# Nanobody design against a DUF4177 domain-containing protein

The target is a DUF4177 domain-containing protein from Chloroflexota.

Target sequence: MTKWEYMYAKAYKEKIEEINGKDVGVFKPQGFLGGIMEGQPEVSEFLEKSGQDGWEVVGICPASEGASYWRLILKRPIS

Starting nanobody: QVQLVESGGGSVQAGGSLRLSCAASGVTSSILNMGWFRQAPGKQREFVAAINLKDGITYYADSVKGRFTITRDNAKNTMYLQMDSLKPEDTAVYYCNAYAPWEAGFVLNYWGQGTQVTVSS

Here is the predicted structure of the unmutated complex.
């Protein structure tokens, strides 16, 4: 029997802001503060990389924060 | 997942000292950076201090340099913030944070629940 795990993402326009309720970015070890998150990934980059790890989008919906906010739900088999 | 638990907050008179602790649990071997932020009532959350867990290099906001010292205990996955020469403007809720990798090369920022620090004149 196939079991599934889920990932929930929040986007603003074309940028992913959160994954599973946590701020997301690209770690810059040589950055101003010696390794803080900088830059939010593009939705297209997020989808491409997540797909390579077996994630499939199963839903999208508008978010109540405003017209440019939206959410993505992804799933992946774990068994 | 990474969980963070702060402790050591409290009330102290100006000129006094406090030591905050942040204990990390869960998938802690992947943590890249740990730090402290603070938020006073009516203000935005601001950076206080951070430590890179690979090289041990520390970073401080200008407002706390020379007064605050961030350290870690590798054996206990615990980070400390020694706060000396405290001023009333240091009054805030102090939050521990950690940056740790998520799949596909993304990094997530994990936060603790916060601990209140109150400095009276």
């Amino acid at each position: 029997m196939t079991k599934w795990e889920y990932m929930y993402a929040k986007a603003y326009k074309e940028k992913i802001e959160e994954i599973n309720g946590k701020d997301v970015g690209v770690f810059k070890p040589q950055g101003f503060l010696g390794g803080i998150m900088e830059g939010q990934p593009e939705v297209s980059e997020f989808l491409e990389k997540s797909g390579q790890d077996g994630w499939e989008v199963v839903g999208i919906c508008p978010a109540s924060e405003g017209a440019s906010y939206w959410r993505l739900i992804l799933k992946r088999p774990i068994s | 997942q990474v969980q963070l638990v702060e402790s050591g907050g409290g009330s102290v008179q100006a000129g006094g000292s406090l030591r905050l602790s942040c204990a990390a649990s869960g998938v802690t071997s992947s943590i890249l950076n740990m730090g402290w932020f603070r938020q006073a009532p009516g203000k935005q959350r601001e950076f206080v201090a951070a430590i890179n867990l690979k090289d041990g290099i520390t970073y401080y906001a200008d407002s706390v340099k020379g007064r605050f010292t961030i350290t870690r205990d590798n054996a206990k996955n615990t980070m400390y913030l020694q706060m000396d020469s405290l001023k009333p403007e240091d009054t805030a809720v102090y939050y521990c944070n950690a940056y740790a990798p998520w799949e596909a090369g993304f990094v997530l920022n994990y936060w603790g629940q916060g601990t209140q620090v109150t400095v009276s004149s």

All structures here are modelled, so every effect on binding is a prediction rather than a measurement.

## CDR3 and the surface around target Val24

The first mutant, F106M with L108R in CDR3 (numbered sequentially along the chain), is strongly disfavored by the calculation relative to the starting design, which remains the template. Binder Phe106 normally lies against target Val24, Pro41, Phe46 and Lys49, and binder Leu108 against target Ile19, Lys22 and Val24. The mutant cannot be placed reliably, but losing a ring and adding a charge plausibly suit this largely nonpolar surface poorly.

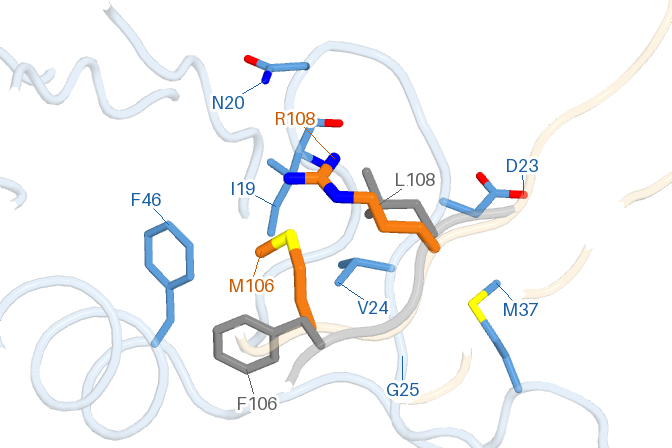
F106M and L108R overlaid on the template's pose, with old side chains gray, new ones orange and target residues, including Ile19, Val24 and Phe46, blue. Dashes in these pictures mark polar contacts in a single prediction; the text goes by what most predictions agree on, which may be fewer bonds.

Y99F with L108R comes out behind in the prediction. Binder Tyr99, in CDR3, rests on target Ile36 and Met37, and phenylalanine removes only its hydroxyl. Arginine is therefore the likelier cause, although the new contacts are uncertain.

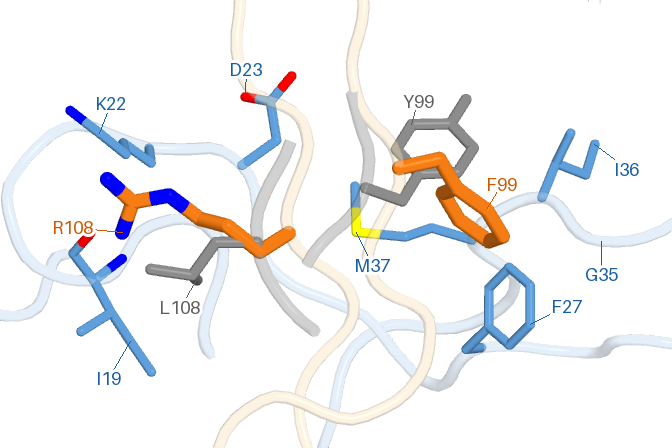
Y99F and L108R overlaid on the template's pose near target Lys22, Ile36 and Met37.

Y99G with L108V leaves the modelled interaction about the same. Glycine gives up the contacts with target Ile36 and Met37, while valine reaches only target Lys22. The tyrosine ring thus seems dispensable and a smaller nonpolar residue at 108 tolerable, but neither replacement is kept.

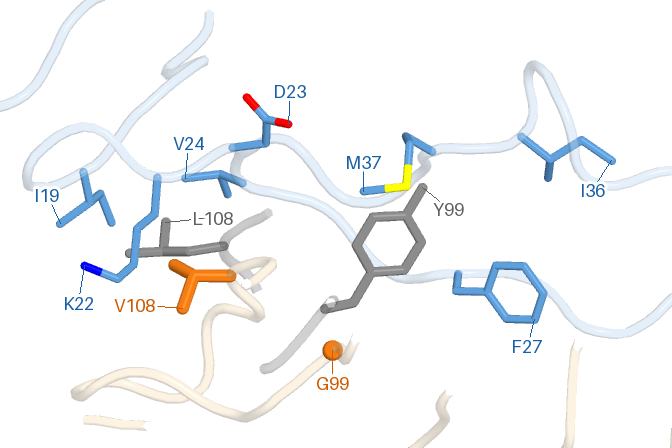
L108V and Y99G with target Ile19, Lys22, Ile36 and Met37.

Together, Y99E, W102F and G105K are expected to help, and this mutant becomes the template. Binder Glu99 touches target Val26 and hydrogen-bonds to the backbone of target Phe27. Binder Phe102 covers target Met7 and Ile19 as tryptophan did. Where glycine made no lasting contact, binder Lys105 meets target Lys49 and forms a salt bridge with target Asp53.

The pose also shifts, costing binder Glu103 its hydrogen bond to target Trp55, and binder Ala104 its contacts with target Lys49 and Asp53. No single replacement can take the credit.

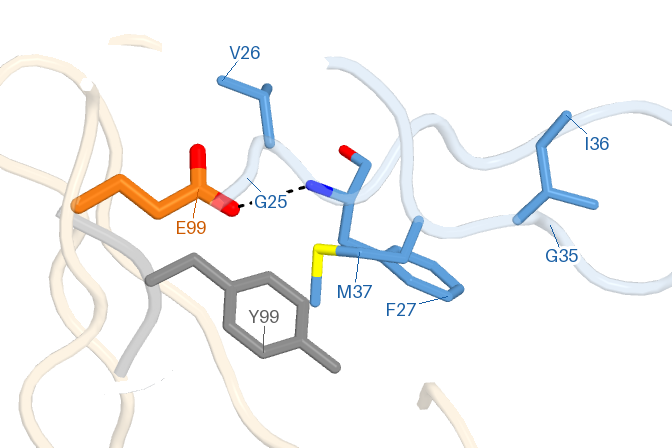
Y99E with target Val26, Phe27, Ile36 and Met37.

E99K with F106N is predicted to destabilize the complex greatly, and no dependable pose emerges. Lysine cannot accept a hydrogen bond from the target backbone as glutamate can. Asparagine puts a small polar group where the template's ring meets target Ile19, Pro41, Phe46 and Lys49, so either replacement could be responsible.

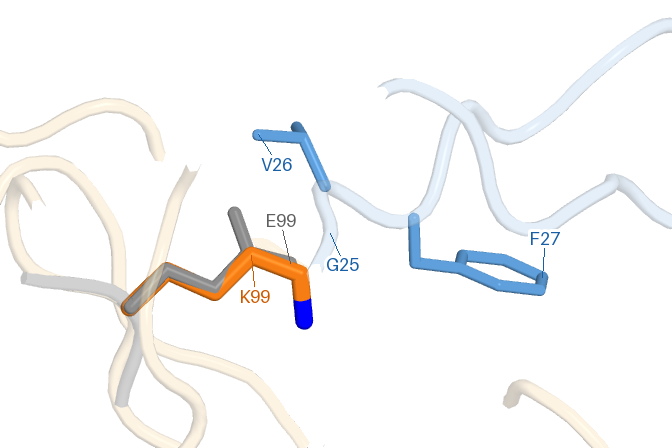
E99K overlaid on the template's pose beside target Gly25, Val26 and Phe27.

With F106L, L108N and Y110W, the modelled interaction gets much weaker. Binder Tyr110, at the end of CDR3, leans on target Lys22 in the template. The mutant's placement is unresolved, but shrinking one nonpolar side chain and making another polar may strip the cover from target Ile19.

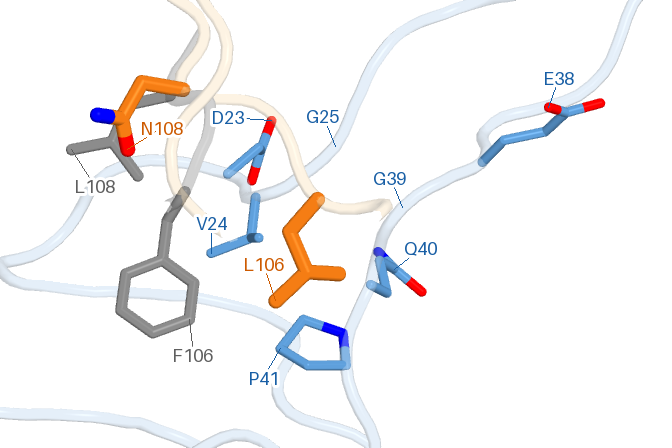
F106L and L108N overlaid on the template's pose near target Asp23, Val24 and Pro41.

## The target backbone from Asp23 to Gly25

N109Q is favored by the calculation and enters the template. This CDR3 residue keeps its main-chain hydrogen bond with target Asp23 and its side-chain bond to the backbone of target Gly25. Glutamine gives up the side-chain bond to the Asp23 backbone but reaches target Met37. Its extra methylene probably adds packing while preserving a useful amide.

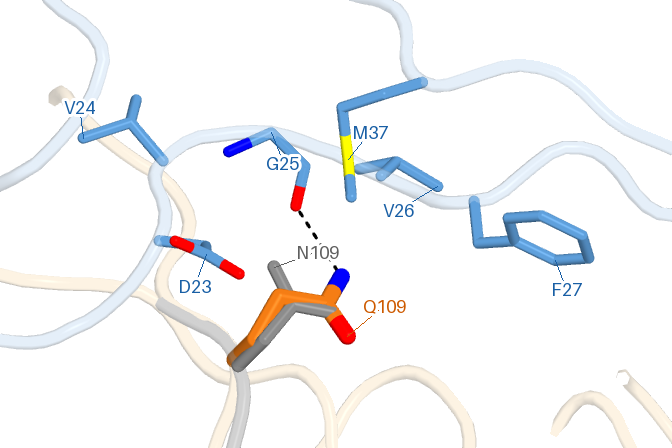
N109Q with target Asp23, Gly25 and Met37.

## The target helix and neighboring Met7 and Ile19

The combination E103L, F106W and Y110I comes out far behind in the prediction. Binder Leu103 lies along target Phe46, Ser50 and Asp53, without glutamate's salt bridge to target Arg76. In a shifted pose, binder Trp106 loses target Ile19 and Phe46 and meets Glu38 and Glu45 instead, while binder Ile110 still touches target Lys22. The larger ring may not fit the phenylalanine site, and a new salt bridge from binder Lys105 to target Glu45 does not compensate.

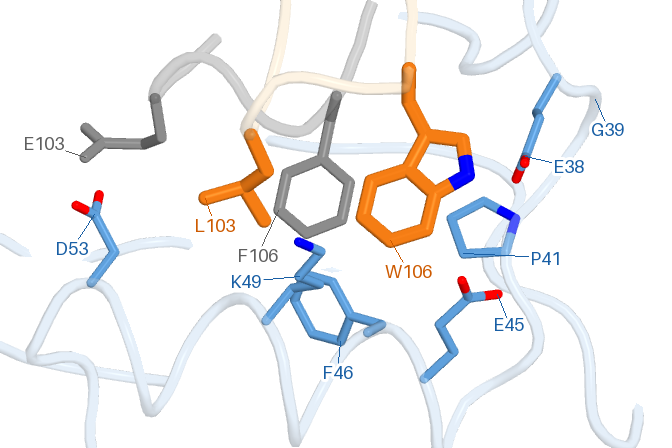
F106W and E103L with target Glu38, Pro41, Glu45, Phe46 and Asp53.

E103L with Y110W is expected to hurt badly, even with binder Phe106 intact. Leucine cannot pair with target Arg76, and tryptophan adds bulk beside target Lys22. Without a trustworthy pose, both explanations remain tentative.

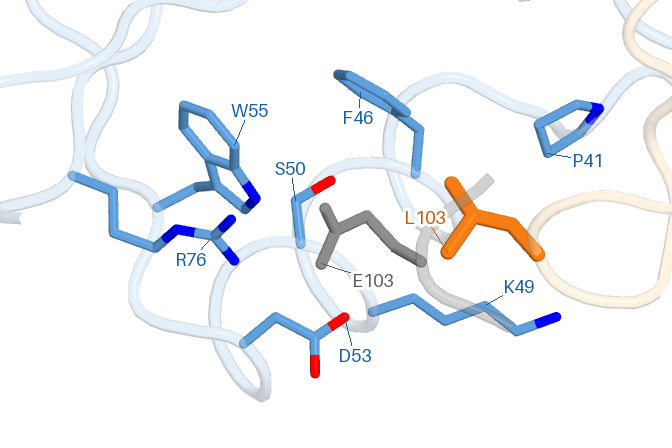
E103L overlaid on the template's pose near target Asp53, Trp55 and Arg76.

Pairing N33H in CDR1 with F106V is strongly disfavored by the calculation. Binder Asn33 only grazes target Val26, and histidine makes no lasting contact. Valine touches target Ile19, Val24 and Pro41 but falls short of Phe46 and Lys49 on the helix, which probably matters more. Binder Lys105 also loses its salt bridge, and binder Leu108 leaves target Ile19.

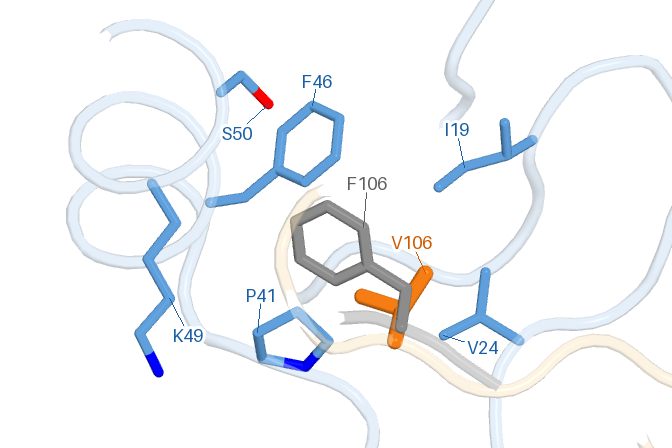
F106V with target Ile19, Val24, Pro41, Phe46 and Lys49.

Y59V, F102R and L108T make the modelled interaction far weaker. In the template, binder Tyr59 in CDR2 sits against target Pro29, while binder Phe102 and Leu108 share target Ile19. The new contacts cannot be established, but surrounding that isoleucine with charged and polar groups is a plausible cost.

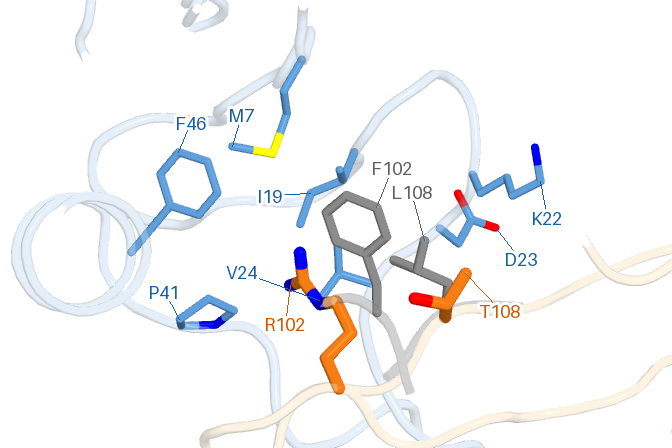
L108T and F102R overlaid on the template's pose near target Met7, Ile19 and Val24.

The mutant carrying E99N, E103W and V107T is predicted to destabilize the complex severely. Binder Val107 pairs its backbone with target Gly25 and touches target Val26, and threonine makes this position more polar. The other replacements remove the carboxylates that engage target Phe27 and Arg76. The pose is too uncertain to separate these effects.

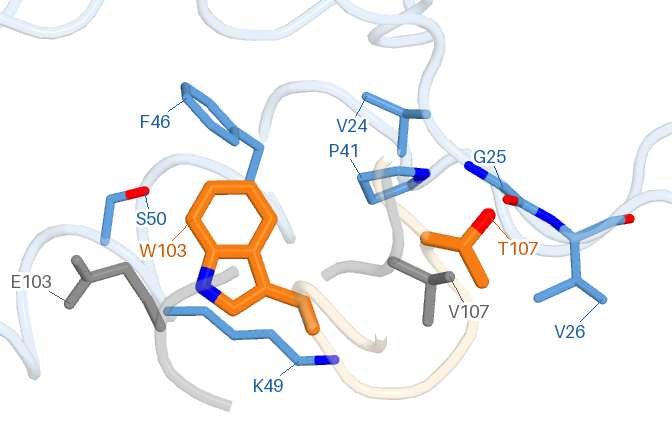
E103W and V107T overlaid on the template's pose near target Gly25, Val26 and Phe46.

F106W with L108W falls far behind in the prediction. Both original side chains touch target Ile19, so enlarging them together may crowd that surface, though there is no reliable pose to confirm it.

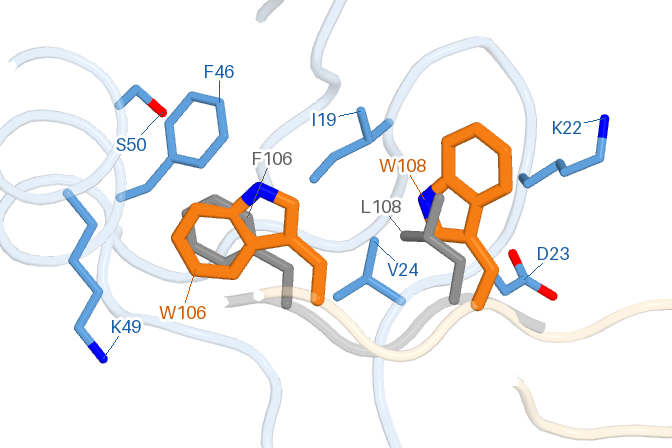
F106W and L108W with target Ile19, Lys22, Val24 and Phe46.

## The CDR3 flanks and target Lys22

P101L makes no appreciable difference to the prediction and is not carried forward. Neither proline nor leucine at this CDR3 position holds a contact with the target, which fits the outcome.

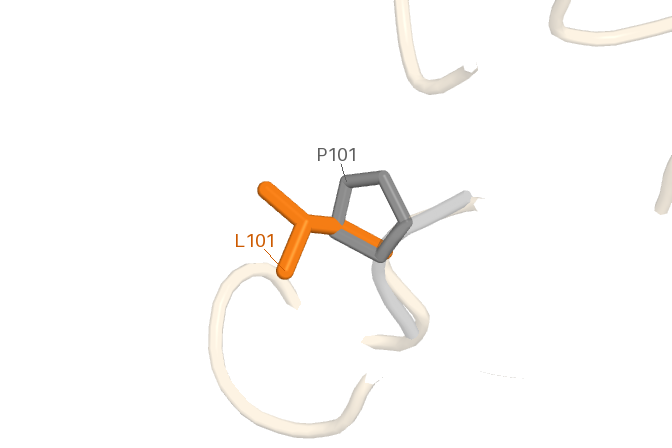
P101L, with no target residue close enough to be drawn.

F102L, Q109I and Y110D are expected to hurt substantially. They remove the ring on target Met7 and Ile19, the amide bonded to target Gly25, and the ring against target Lys22. Aspartate could in principle pair with that lysine, but the mutant finds no convincing placement.

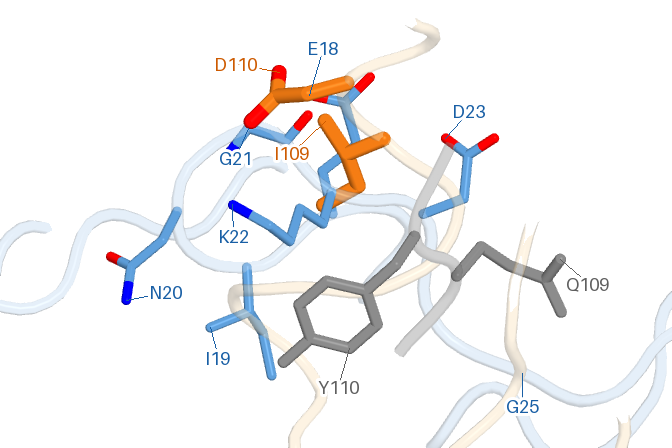
Q109I and Y110D overlaid on the template's pose near target Lys22, Asp23 and Gly25.

With Y59I, K105S and Y110Q, the prediction is about level, and the template stands. Isoleucine still meets target Pro29, and glutamine keeps contact with target Lys22 while adding a hydrogen bond to it. Serine touches target Lys49 but loses the salt bridge to target Asp53, suggesting that neither this bridge nor the two tyrosine rings are essential.

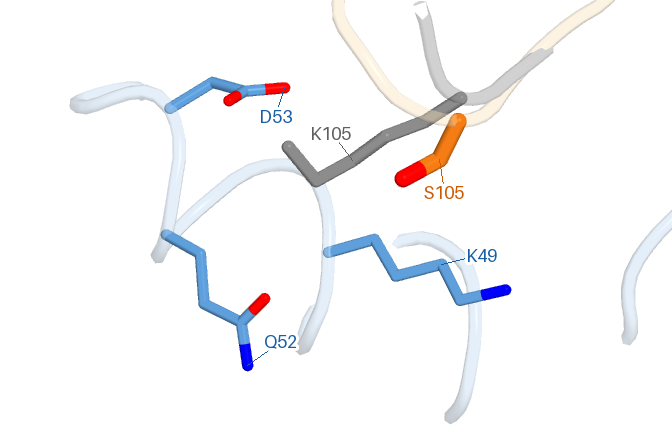
K105S with target Lys49, Gln52 and Asp53.

## The middle of CDR3 and target Asp53 and Trp55

E103T with K105G comes out ahead in the prediction and becomes the template. Binder Glu103 pairs with target Arg76 but also sits near the like charge of target Asp53. Threonine instead hydrogen-bonds to target Asp53 and Trp55 and nestles against Met7 and Trp55.

Binder Gly105 makes no lasting contact, yet binder Ala104 regains target Lys49 and its backbone hydrogen bond to target Asp53. Less repulsion and a closer fit appear to outweigh the lost salt bridges, though neither replacement is tested alone.

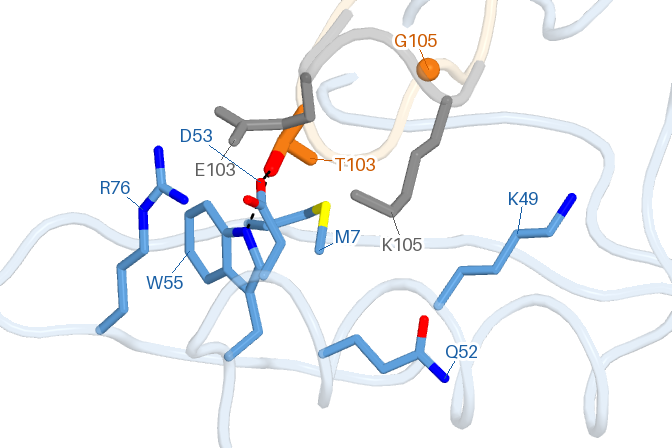
E103T and K105G with target Met7, Asp53, Trp55 and Arg76.

The calculation heavily disfavors Y59M with F102S and F106L. Methionine keeps target Pro29, and leucine reaches target Ile19, Val24, Pro41 and Phe46, though not Lys49. Serine loses target Met7 and Ile19 altogether, and binder Ala104 lets go of the helix. The missing ring at 102 is a likely contributor.

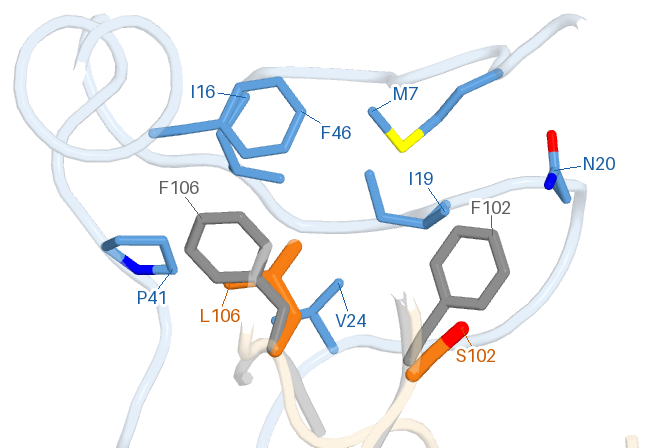
F106L and F102S with target Met7, Ile19, Pro41 and Phe46.

L53R, T103E and Q109N leave the modelled interaction much weaker. Binder position 53, in CDR2, has no persistent target contact before or after. Glutamate again approaches target Asp53, despite bonding to target Trp55 and Arg76, and asparagine no longer reaches target Met37. These reversions probably explain the loss, which a new hydrogen bond from binder Trp111 to target Asp23 does not offset.

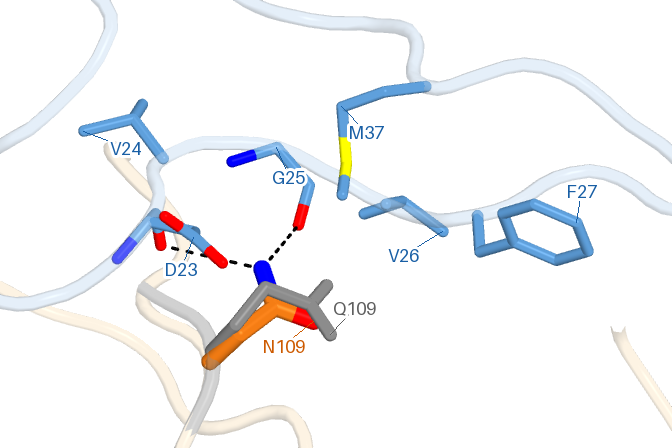
Q109N with target Asp23, Gly25 and Met37.

## The whole interface

The best design carries Y99E, W102F, E103T and N109Q, with position 105 back at glycine. It comes out far ahead of the start in the prediction, and its interface is modelled with confidence.

Final sequence: QVQLVESGGGSVQAGGSLRLSCAASGVTSSILNMGWFRQAPGKQREFVAAINLKDGITYYADSVKGRFTITRDNAKNTMYLQMDSLKPEDTAVYYCNAEAPFTAGFVLQYWGQGTQVTVSS

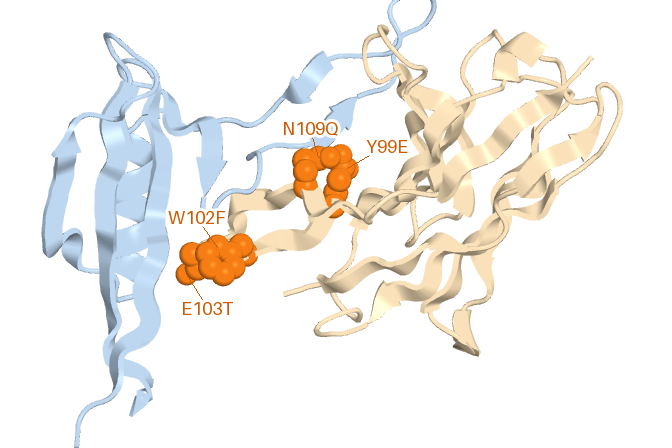
The final complex, with the target pale blue, the binder pale orange and side chains that differ from the start as orange spheres.

The predictions favor a CDR3 that covers the target's nonpolar surface around Ile19. That means phenylalanine at binder position 106, reaching target Pro41 and Phe46, an aromatic ring at 102 against target Met7, and a modest aliphatic side chain at 108. Every mutant that replaces binder Phe106 fares far worse, although each carries other replacements too.

Around this core, they favor well-placed hydrogen bonds: threonine at 103 for target Asp53 and Trp55, glutamine at 109 for the backbone of target Gly25, and glutamate at 99 for that of target Phe27. Only the glutamine's benefit is shown in isolation. The backbones of binder residues 107 and 109 pair with the target loop, while binder framework residues Phe37 and Phe47 cover target Phe27.

Binder positions 59, 101, 105 and 110 allow some variation. The calculations argue against charged, polar or oversized residues at 106 and 108, against losing the ring at 102, and against a negative charge or bulky hydrophobic group at 103.